# Side-chain requirements of a minibinder against coproporphyrinogen III oxidase

A protein surface that mixes aromatic and aliphatic side chains with charged groups and exposed backbone poses a double problem. A binder gains by covering the nonpolar parts, but every polar group it buries gives up water and needs a new partner. The site examined here, on coproporphyrinogen III oxidase from Enterococcus, was a surface of this kind, much of it built from loops. All structures and binding outcomes described here were predicted by computation, and none came from an assay.

Target sequence: MPKHDFTIVPHSEKLTYKDVELKDAVSVDDALILYLLDSLQWVESSWNDIFKKNIGINYYGVTFFVGEEITHLKSILESWVSLFKNAPNEFTMQKAIYPEEPFFKENILKELLSVIKLCDTALLENNVLVHYGI

Starting sequence of the 71-residue minibinder: GVDFKKLNRFGKIKYIVYKAYKKIKKKKDEKELREDLQNVDPNNKEDRKIILKAVQKFYPDIPEEFVKVFQ

Co-folded model of the target and the binder:
């Protein structure tokens, strides 16, 4: 299963995807990202370079979130947490690209809460939340 | 399961990339594929050639039906 990685980097006016290291990143399964991908299209971001403003995640690349963009992303992830609290303990996404892959509710919630914690840390430290795609 | 023929091109490419990742056994090769796919746009014809090249390194027996998706 491919995974998306989330991490924090120091804020810089010259920040590009080449500056990102994935040490201590939080990983999220691609199937989870794909399941709710349309909701991520609601969040303003930057793709590959901090100045290249865009919307949503750069699926095969690097996405940067700053300031209120992080707050918005956090709010969406909190809504995902609420949604998945209603899920069975184990399930598959039969209509997704990964229909044979089992998902465990506890692992999904742990992954989402870990990214939410990164959002909080990035906001507190006035740093950049990074998504590194597959 | 997945009905590949009903997927749009973006979905077909995601499925094929998934199949390539599934064939990889070494973390080194997984990292190489991920790096080769960095900054590609599946909606761009020239980038689809880059994606196909990267996929073929780890999926050498890729069916012709899948190769056509990248055209």
């Amino acid at each position: 299963m491919p995974k998306h990685d989330f991490t924090i980097v120091p804020h810089s006016e010259k920040l590009t995807y080449k500056d990102v290291e994935l040490k201590d990143a939080v990983s999220v399964d691609d199937a989870l990202i794909l399941y709710l991908l349309d909701s991520l299209q609601w969040v303003e971001s930057s793709w590959n370079d901090i100045f290249k403003k865009n919307i949503g995640i750069n699926y095969y690349g690097v996405t940067f979130f700053v300031g209120e963009e992080i707050t918005h992303l956090k709010s969406i992830l909190e809504s995902w947490v609420s949604l998945f609290k209603n899920a069975p303990n184990e399930f598959t996404m039969q209509k997704a690209i990964y229909p044979e892959e089992p998902f465990f509710k506890e692992n999904i919630l742990k992954e989402l809460l870990s990214v939410i914690k990164l959002c909080d840390t990035a906001l507190l430290e006035n740093n950049v939340l990074v998504h590194y795609g597959i | 399961g997945v009905d590949f023929k009903k997927l749009n091109r973006f979905g077909k490419i995601k499925y094929i990339v998934y199949k390539a990742y599934k064939k990889i056994k070494k973390k080194k090769d997984e990292k190489e594929l991920r790096e080769d796919l960095q900054n590609v746009d599946p909606n761009n014809k020239e980038d689809r050639k880059i994606i196909l090249k990267a996929v073929q390194k780890f999926y050498p027996d890729i069916p012709e039906e899948f190769v056509k998706v990248f055209q």

Each step made one substitution in the current lead, the best design up to that point, and was judged against it. The starting design could not be placed on the target with confidence.

## 1. Q38L

Replacing the binder's loop residue Q38 with leucine gave a better predicted binder. The design now adopted a defined pose, with L38 resting against target Y17 and Y132. A nonpolar side chain probably suited these two aromatic rings better than an amide, which is costly to remove from water. Q38L was carried forward.

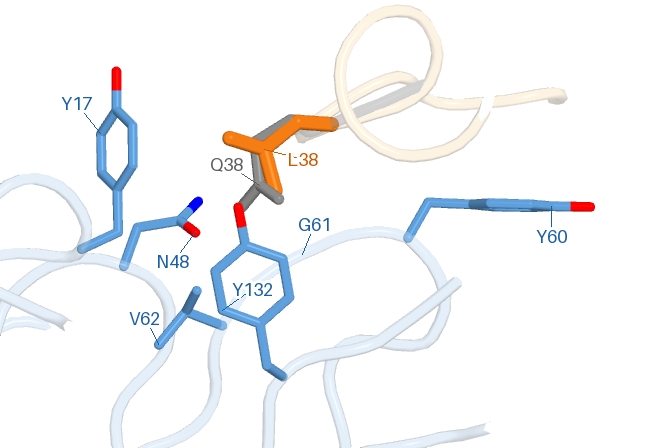
Q38L near target Y17, Y60 and Y132, with the old side chain in gray, the new one in orange and target residues in blue. These views use one predicted model apiece and draw its polar contacts as dashes; the text counts only contacts that most of the models share.

## 2. R34E

R34E, in the binder's second helix, produced a far poorer predicted binder. The arginine had formed a salt bridge with target D5, donated hydrogen bonds to the backbone of Y132 and G133, and lain against Y132 and I134. The variant had no reliable placement. Glutamate cannot donate those bonds and would presumably be repelled by D5, so R34 stayed.

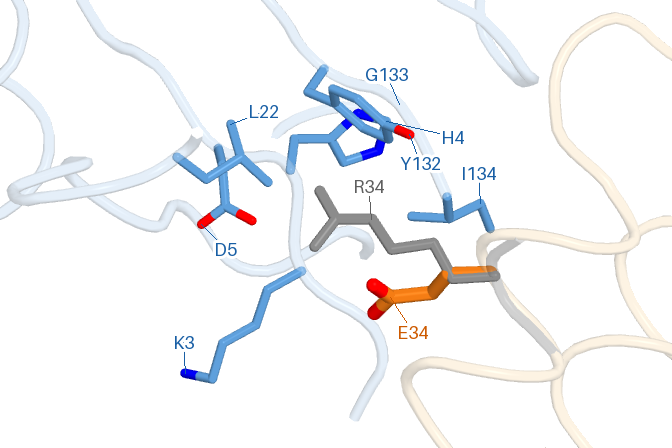
R34E, with the variant laid onto the earlier pose beside target D5, Y132, G133 and I134.

## 3. L37V

The design became a poorer predicted binder when L37, also in helix 2, was shortened to valine. Binder L37 had contacted target Y60, whereas the variant could not be positioned with confidence. Valine has less reach and favors helices less, and either property may have mattered. Leucine was retained.

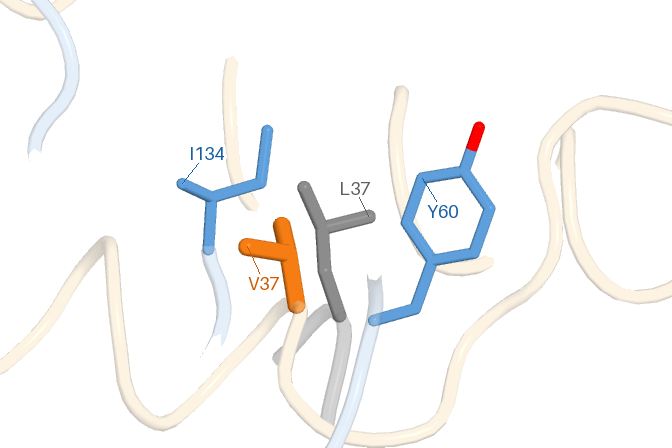
The binder substitution L37V, shown with target Y60 and I134.

## 4. R34W

With R34W, the design was a far poorer predicted binder than the current lead and was set aside. No dependable pose replaced the arginine's network with target D5, Y132 and G133. Tryptophan offers ample surface for packing, so the result suggested that bulk could not stand in for a positive charge and several hydrogen-bond donors.

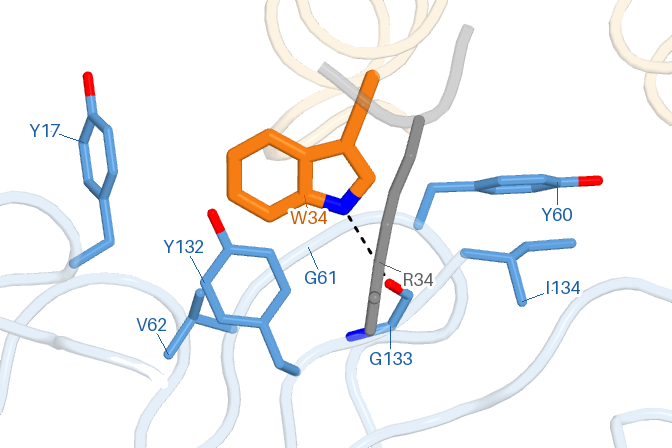
R34W among target Y17, Y60, Y132, G133 and I134.

## 5. N39I

N39I, in the loop after binder helix 2, yielded a poorer predicted binder. N39 had made a hydrogen bond to target N48 and a backbone-to-backbone bond with target Y60. With isoleucine, the binding mode became uncertain. Its side chain cannot form hydrogen bonds, and its branching may have disfavored the loop's conformation. The substitution was dropped.

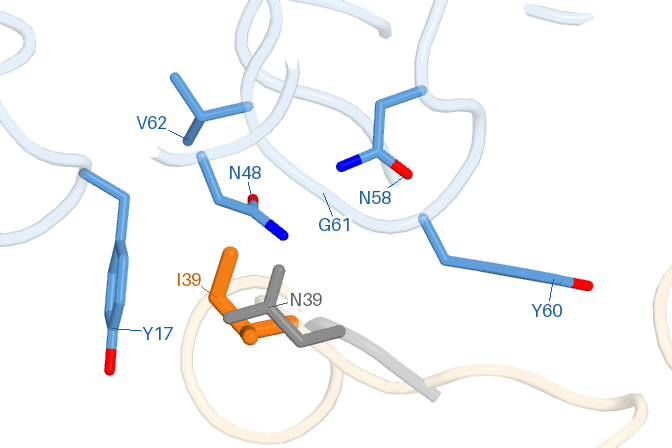
N39I beside target N48, N58 and Y60.

## 6. R34L

Leucine in place of binder R34 made a far poorer predicted binder. The variant lacked a trustworthy pose, although leucine might in principle have imitated the arginine's packing against target Y132 and I134. This pointed to the charged tip of arginine, which engaged D5 and the target backbone, as the part hardest to replace. The lead was unchanged.

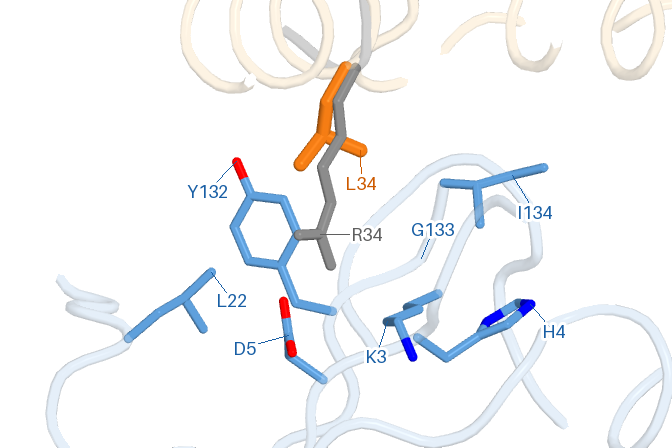
R34L, with the variant superimposed on the earlier pose near target D5, Y132 and I134.

## 7. V40I

A poorer predicted binder resulted from V40I, in the binder loop following helix 2. V40 had rested on target Y60, and the addition of a single methylene group left the complex poorly defined. Space beside the ring may have been limited, although the contacts did not establish a cause. Valine was kept.

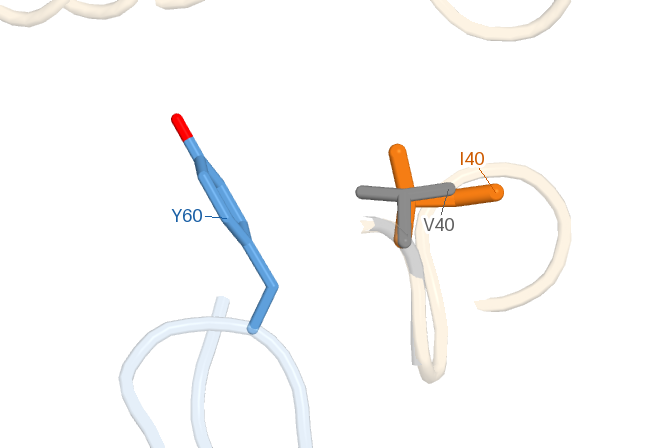
V40I next to target Y60.

## 8. V2A

V2A, in the binder's N-terminal loop, left the design a comparable predicted binder. Valine had packed against target I97, while alanine only grazed A96, I97 and P99. Close packing by this side chain therefore seemed to contribute little at this stage. With no clear gain, the current lead kept V2.

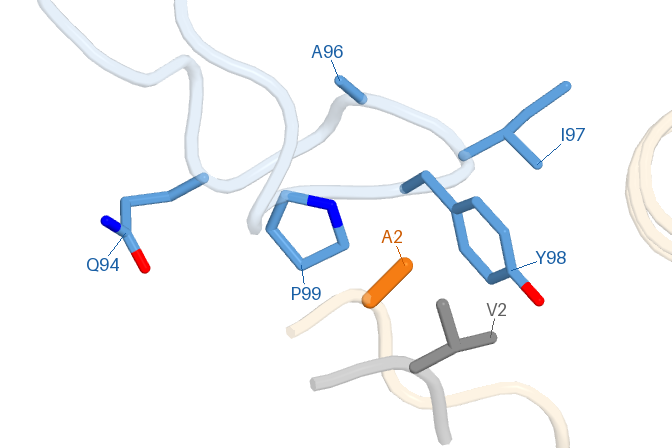
V2A alongside target A96, I97 and P99.

## 9. N39F

Introducing phenylalanine at binder N39 led to a poorer predicted binder, which was not retained. Asparagine had bonded to target N48 and Y60, but the variant had no well-defined pose. Despite the tyrosines nearby, an aromatic ring did not compensate, consistent with a preference for a small polar residue here.

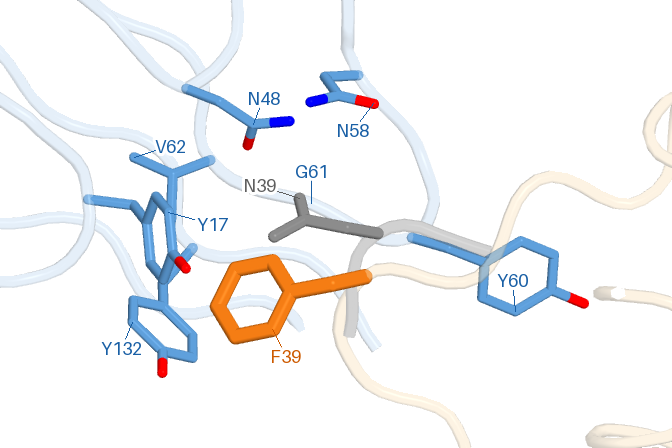
N39F among target Y17, N48, Y60 and Y132.

## 10. R34N

The R34N variant was a far poorer predicted binder and was discarded. Its position on the target was unresolved, so polarity alone appeared insufficient. Asparagine can donate hydrogen bonds, but it is neutral and was probably too short to span target D5 and the backbone of Y132 and G133 as arginine had.

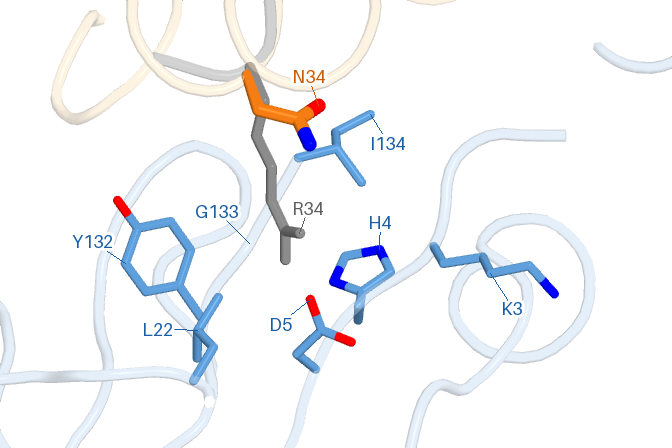
R34N, with the variant overlaid on the earlier pose by target D5, Y132 and G133.

## 11. E30L

Exchanging E30 in binder helix 2 for leucine gave a poorer predicted binder. The glutamate had only brushed target M1 and P2, yet the variant could not be placed reliably. Such slight contacts did not explain the result, and E30 remained in the lead.

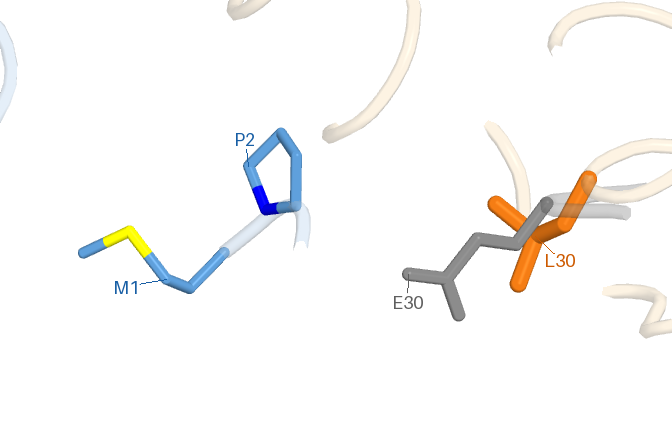
E30L near target M1 and P2.

## 12. L38P

L38P turned the current lead into a far poorer predicted binder. Leucine had lain against target Y17 and Y132, and with proline the defined pose disappeared. Proline reaches less far and restricts the backbone, so it may have both weakened that packing and distorted the loop carrying binder N39 and V40. L38 was preserved.

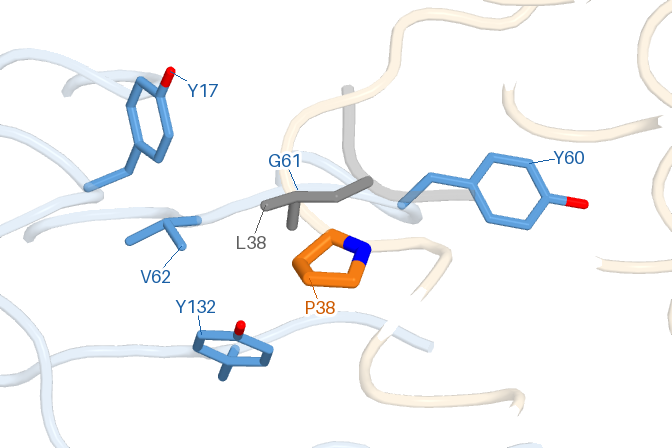
L38P with target Y17, Y60, G61 and Y132.

## 13. G11N

G11N, in the binder's first helix, produced a better predicted binder. Glycine had made only glancing contact with target I97, whereas asparagine packed against it. The added surface, or the removal of a flexible glycine from a helix, could account for the gain. Although binder L37 lost its contact with target Y60 in this model, the variant became the current lead, carrying Q38L and G11N.

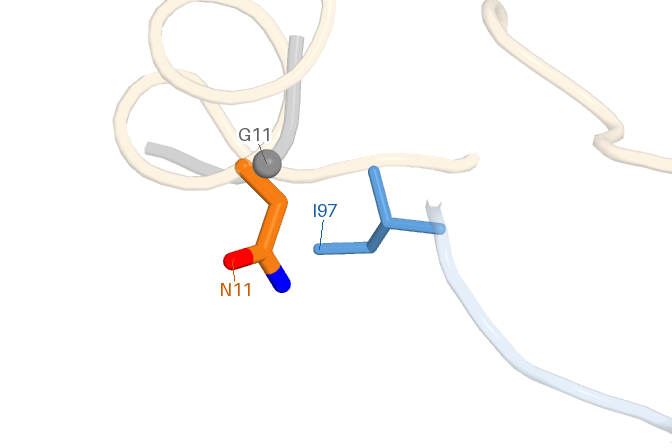
G11N beside target I97.

## 14. K14A

Trimming K14 in binder helix 1 to alanine made the design a far better predicted binder. Lysine had contacted target L34 and Y59, and alanine kept only Y59. Elsewhere, however, binder F10 gained packing against target L37 and Y59, and binder V17 against target Y60, while a hydrogen bond from binder Y18 to target E101 was lost.

The long, charged lysine had plausibly held the helix away from a largely nonpolar patch, and a small, helix-favoring residue let its neighbors settle there. K14A joined Q38L and G11N in the lead.

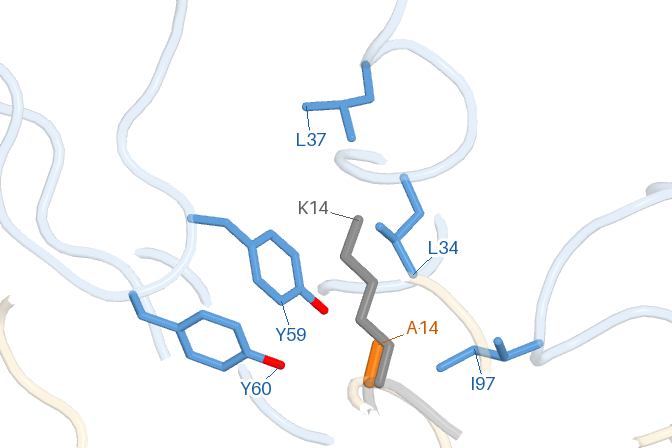
K14A among target L34, L37, Y59 and Y60.

## 15. N39G

Against this lead, N39G was a poorer predicted binder. Glycine preserved the backbone hydrogen bond with target Y60 but lost the bond to target N48. Together with the isoleucine and phenylalanine variants, this suggested that the asparagine side chain itself contributed, though glycine may also have loosened the loop. N39 stayed.

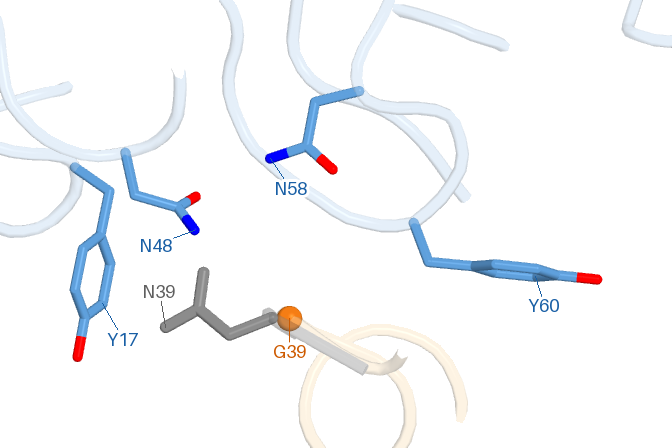
N39G near target N48, N58 and Y60.

## 16. N11V

A far poorer predicted binder emerged when binder N11 was changed to valine. Asparagine had packed against target I97, but valine found no stable target contact and the pose shifted. Binder V2 came away from target I97 and P99, and binder Y18 from target P2. Because glycine had been compatible with a defined pose, lost packing was probably only part of the cause: a side chain branched close to the backbone may have fitted this helical position badly. The lead retained N11.

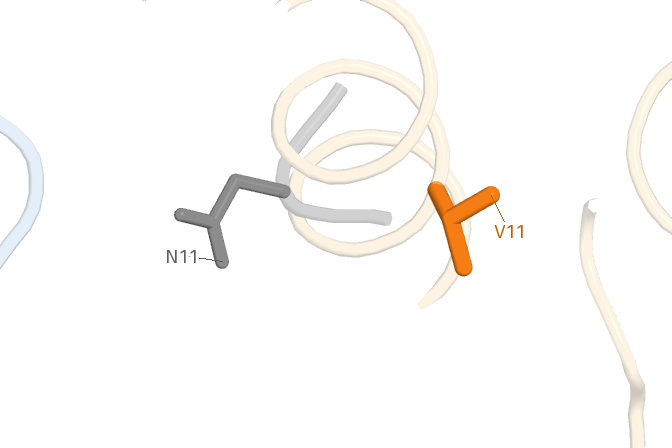
N11V, with the old binder laid onto the new pose and no target residue close enough to be drawn.

## 17. R34H

Histidine at binder position 34 gave a far poorer predicted binder, and was not adopted. In the current lead, R34 bonded to the backbone of target K3, Y132 and G133 and paired with D5. Histidine kept the packing against Y132 and I134, but exchanged that polar network for a hydrogen bond to the I134 backbone. Binder Y21 also lost contact with target I134, while binder N39 gained packing against target N48. The shorter, mostly neutral ring apparently could occupy the site without satisfying its polar groups.

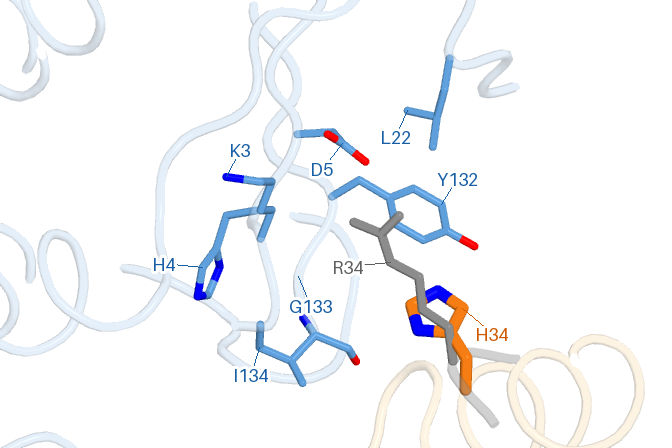
R34H with target K3, D5, Y132, G133 and I134.

## The final design and what the target favored

The best design overall was the lead established in step 14. It carried Q38L, G11N and K14A, had a confidently modelled interface, and was a far better predicted binder than the starting design.

Final sequence: GVDFKKLNRFNKIAYIVYKAYKKIKKKKDEKELREDLLNVDPNNKEDRKIILKAVQKFYPDIPEEFVKVFQ

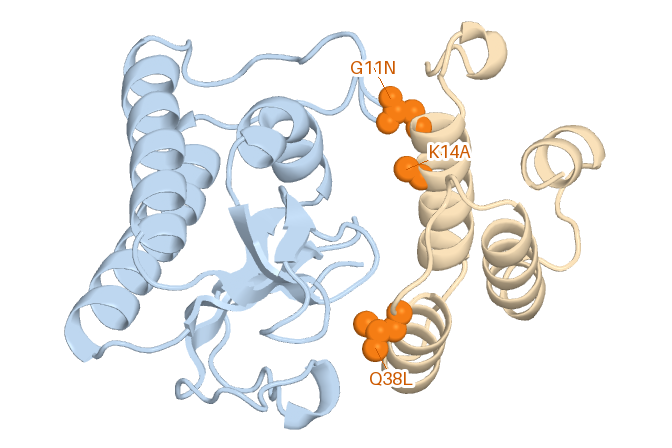
The final complex, with the target in pale blue, the binder in pale orange and the side chains that differ from the start as orange spheres.

The predictions most consistently favored arginine at binder position 34, where one long, cationic side chain reached target D5 and several backbone groups. Acidic, aromatic, aliphatic and shorter polar replacements all gave far poorer predicted binders. In the adjoining segment, the models favored leucine at 38 against target Y17, G61 and Y132, asparagine at 39 for hydrogen bonding to target N48 and Y60, and leucine at 37 and valine at 40 against Y60. Even conservative substitutions at 37 and 40 were unfavorable.

Along binder helix 1, the predictions favored a small residue, alanine, at 14 facing target Y59, with binder F10 and V17 packing on either side, and asparagine at 11 against target I97. Binder L7 and Y15 also contacted I97, binder Y18 and Y21 covered target P2, and the backbone of binder G1 bonded to target E100, but these positions were never varied. Position 2 tolerated alanine.

The predictions thus argued against replacing R34, and against lysine at binder position 14, valine at 11, proline at 38, leucine at 30, and glycine or large nonpolar residues at 39. They favored closely fitted nonpolar side chains on the target's tyrosines, with polar partners kept for D5, N48 and the exposed backbone.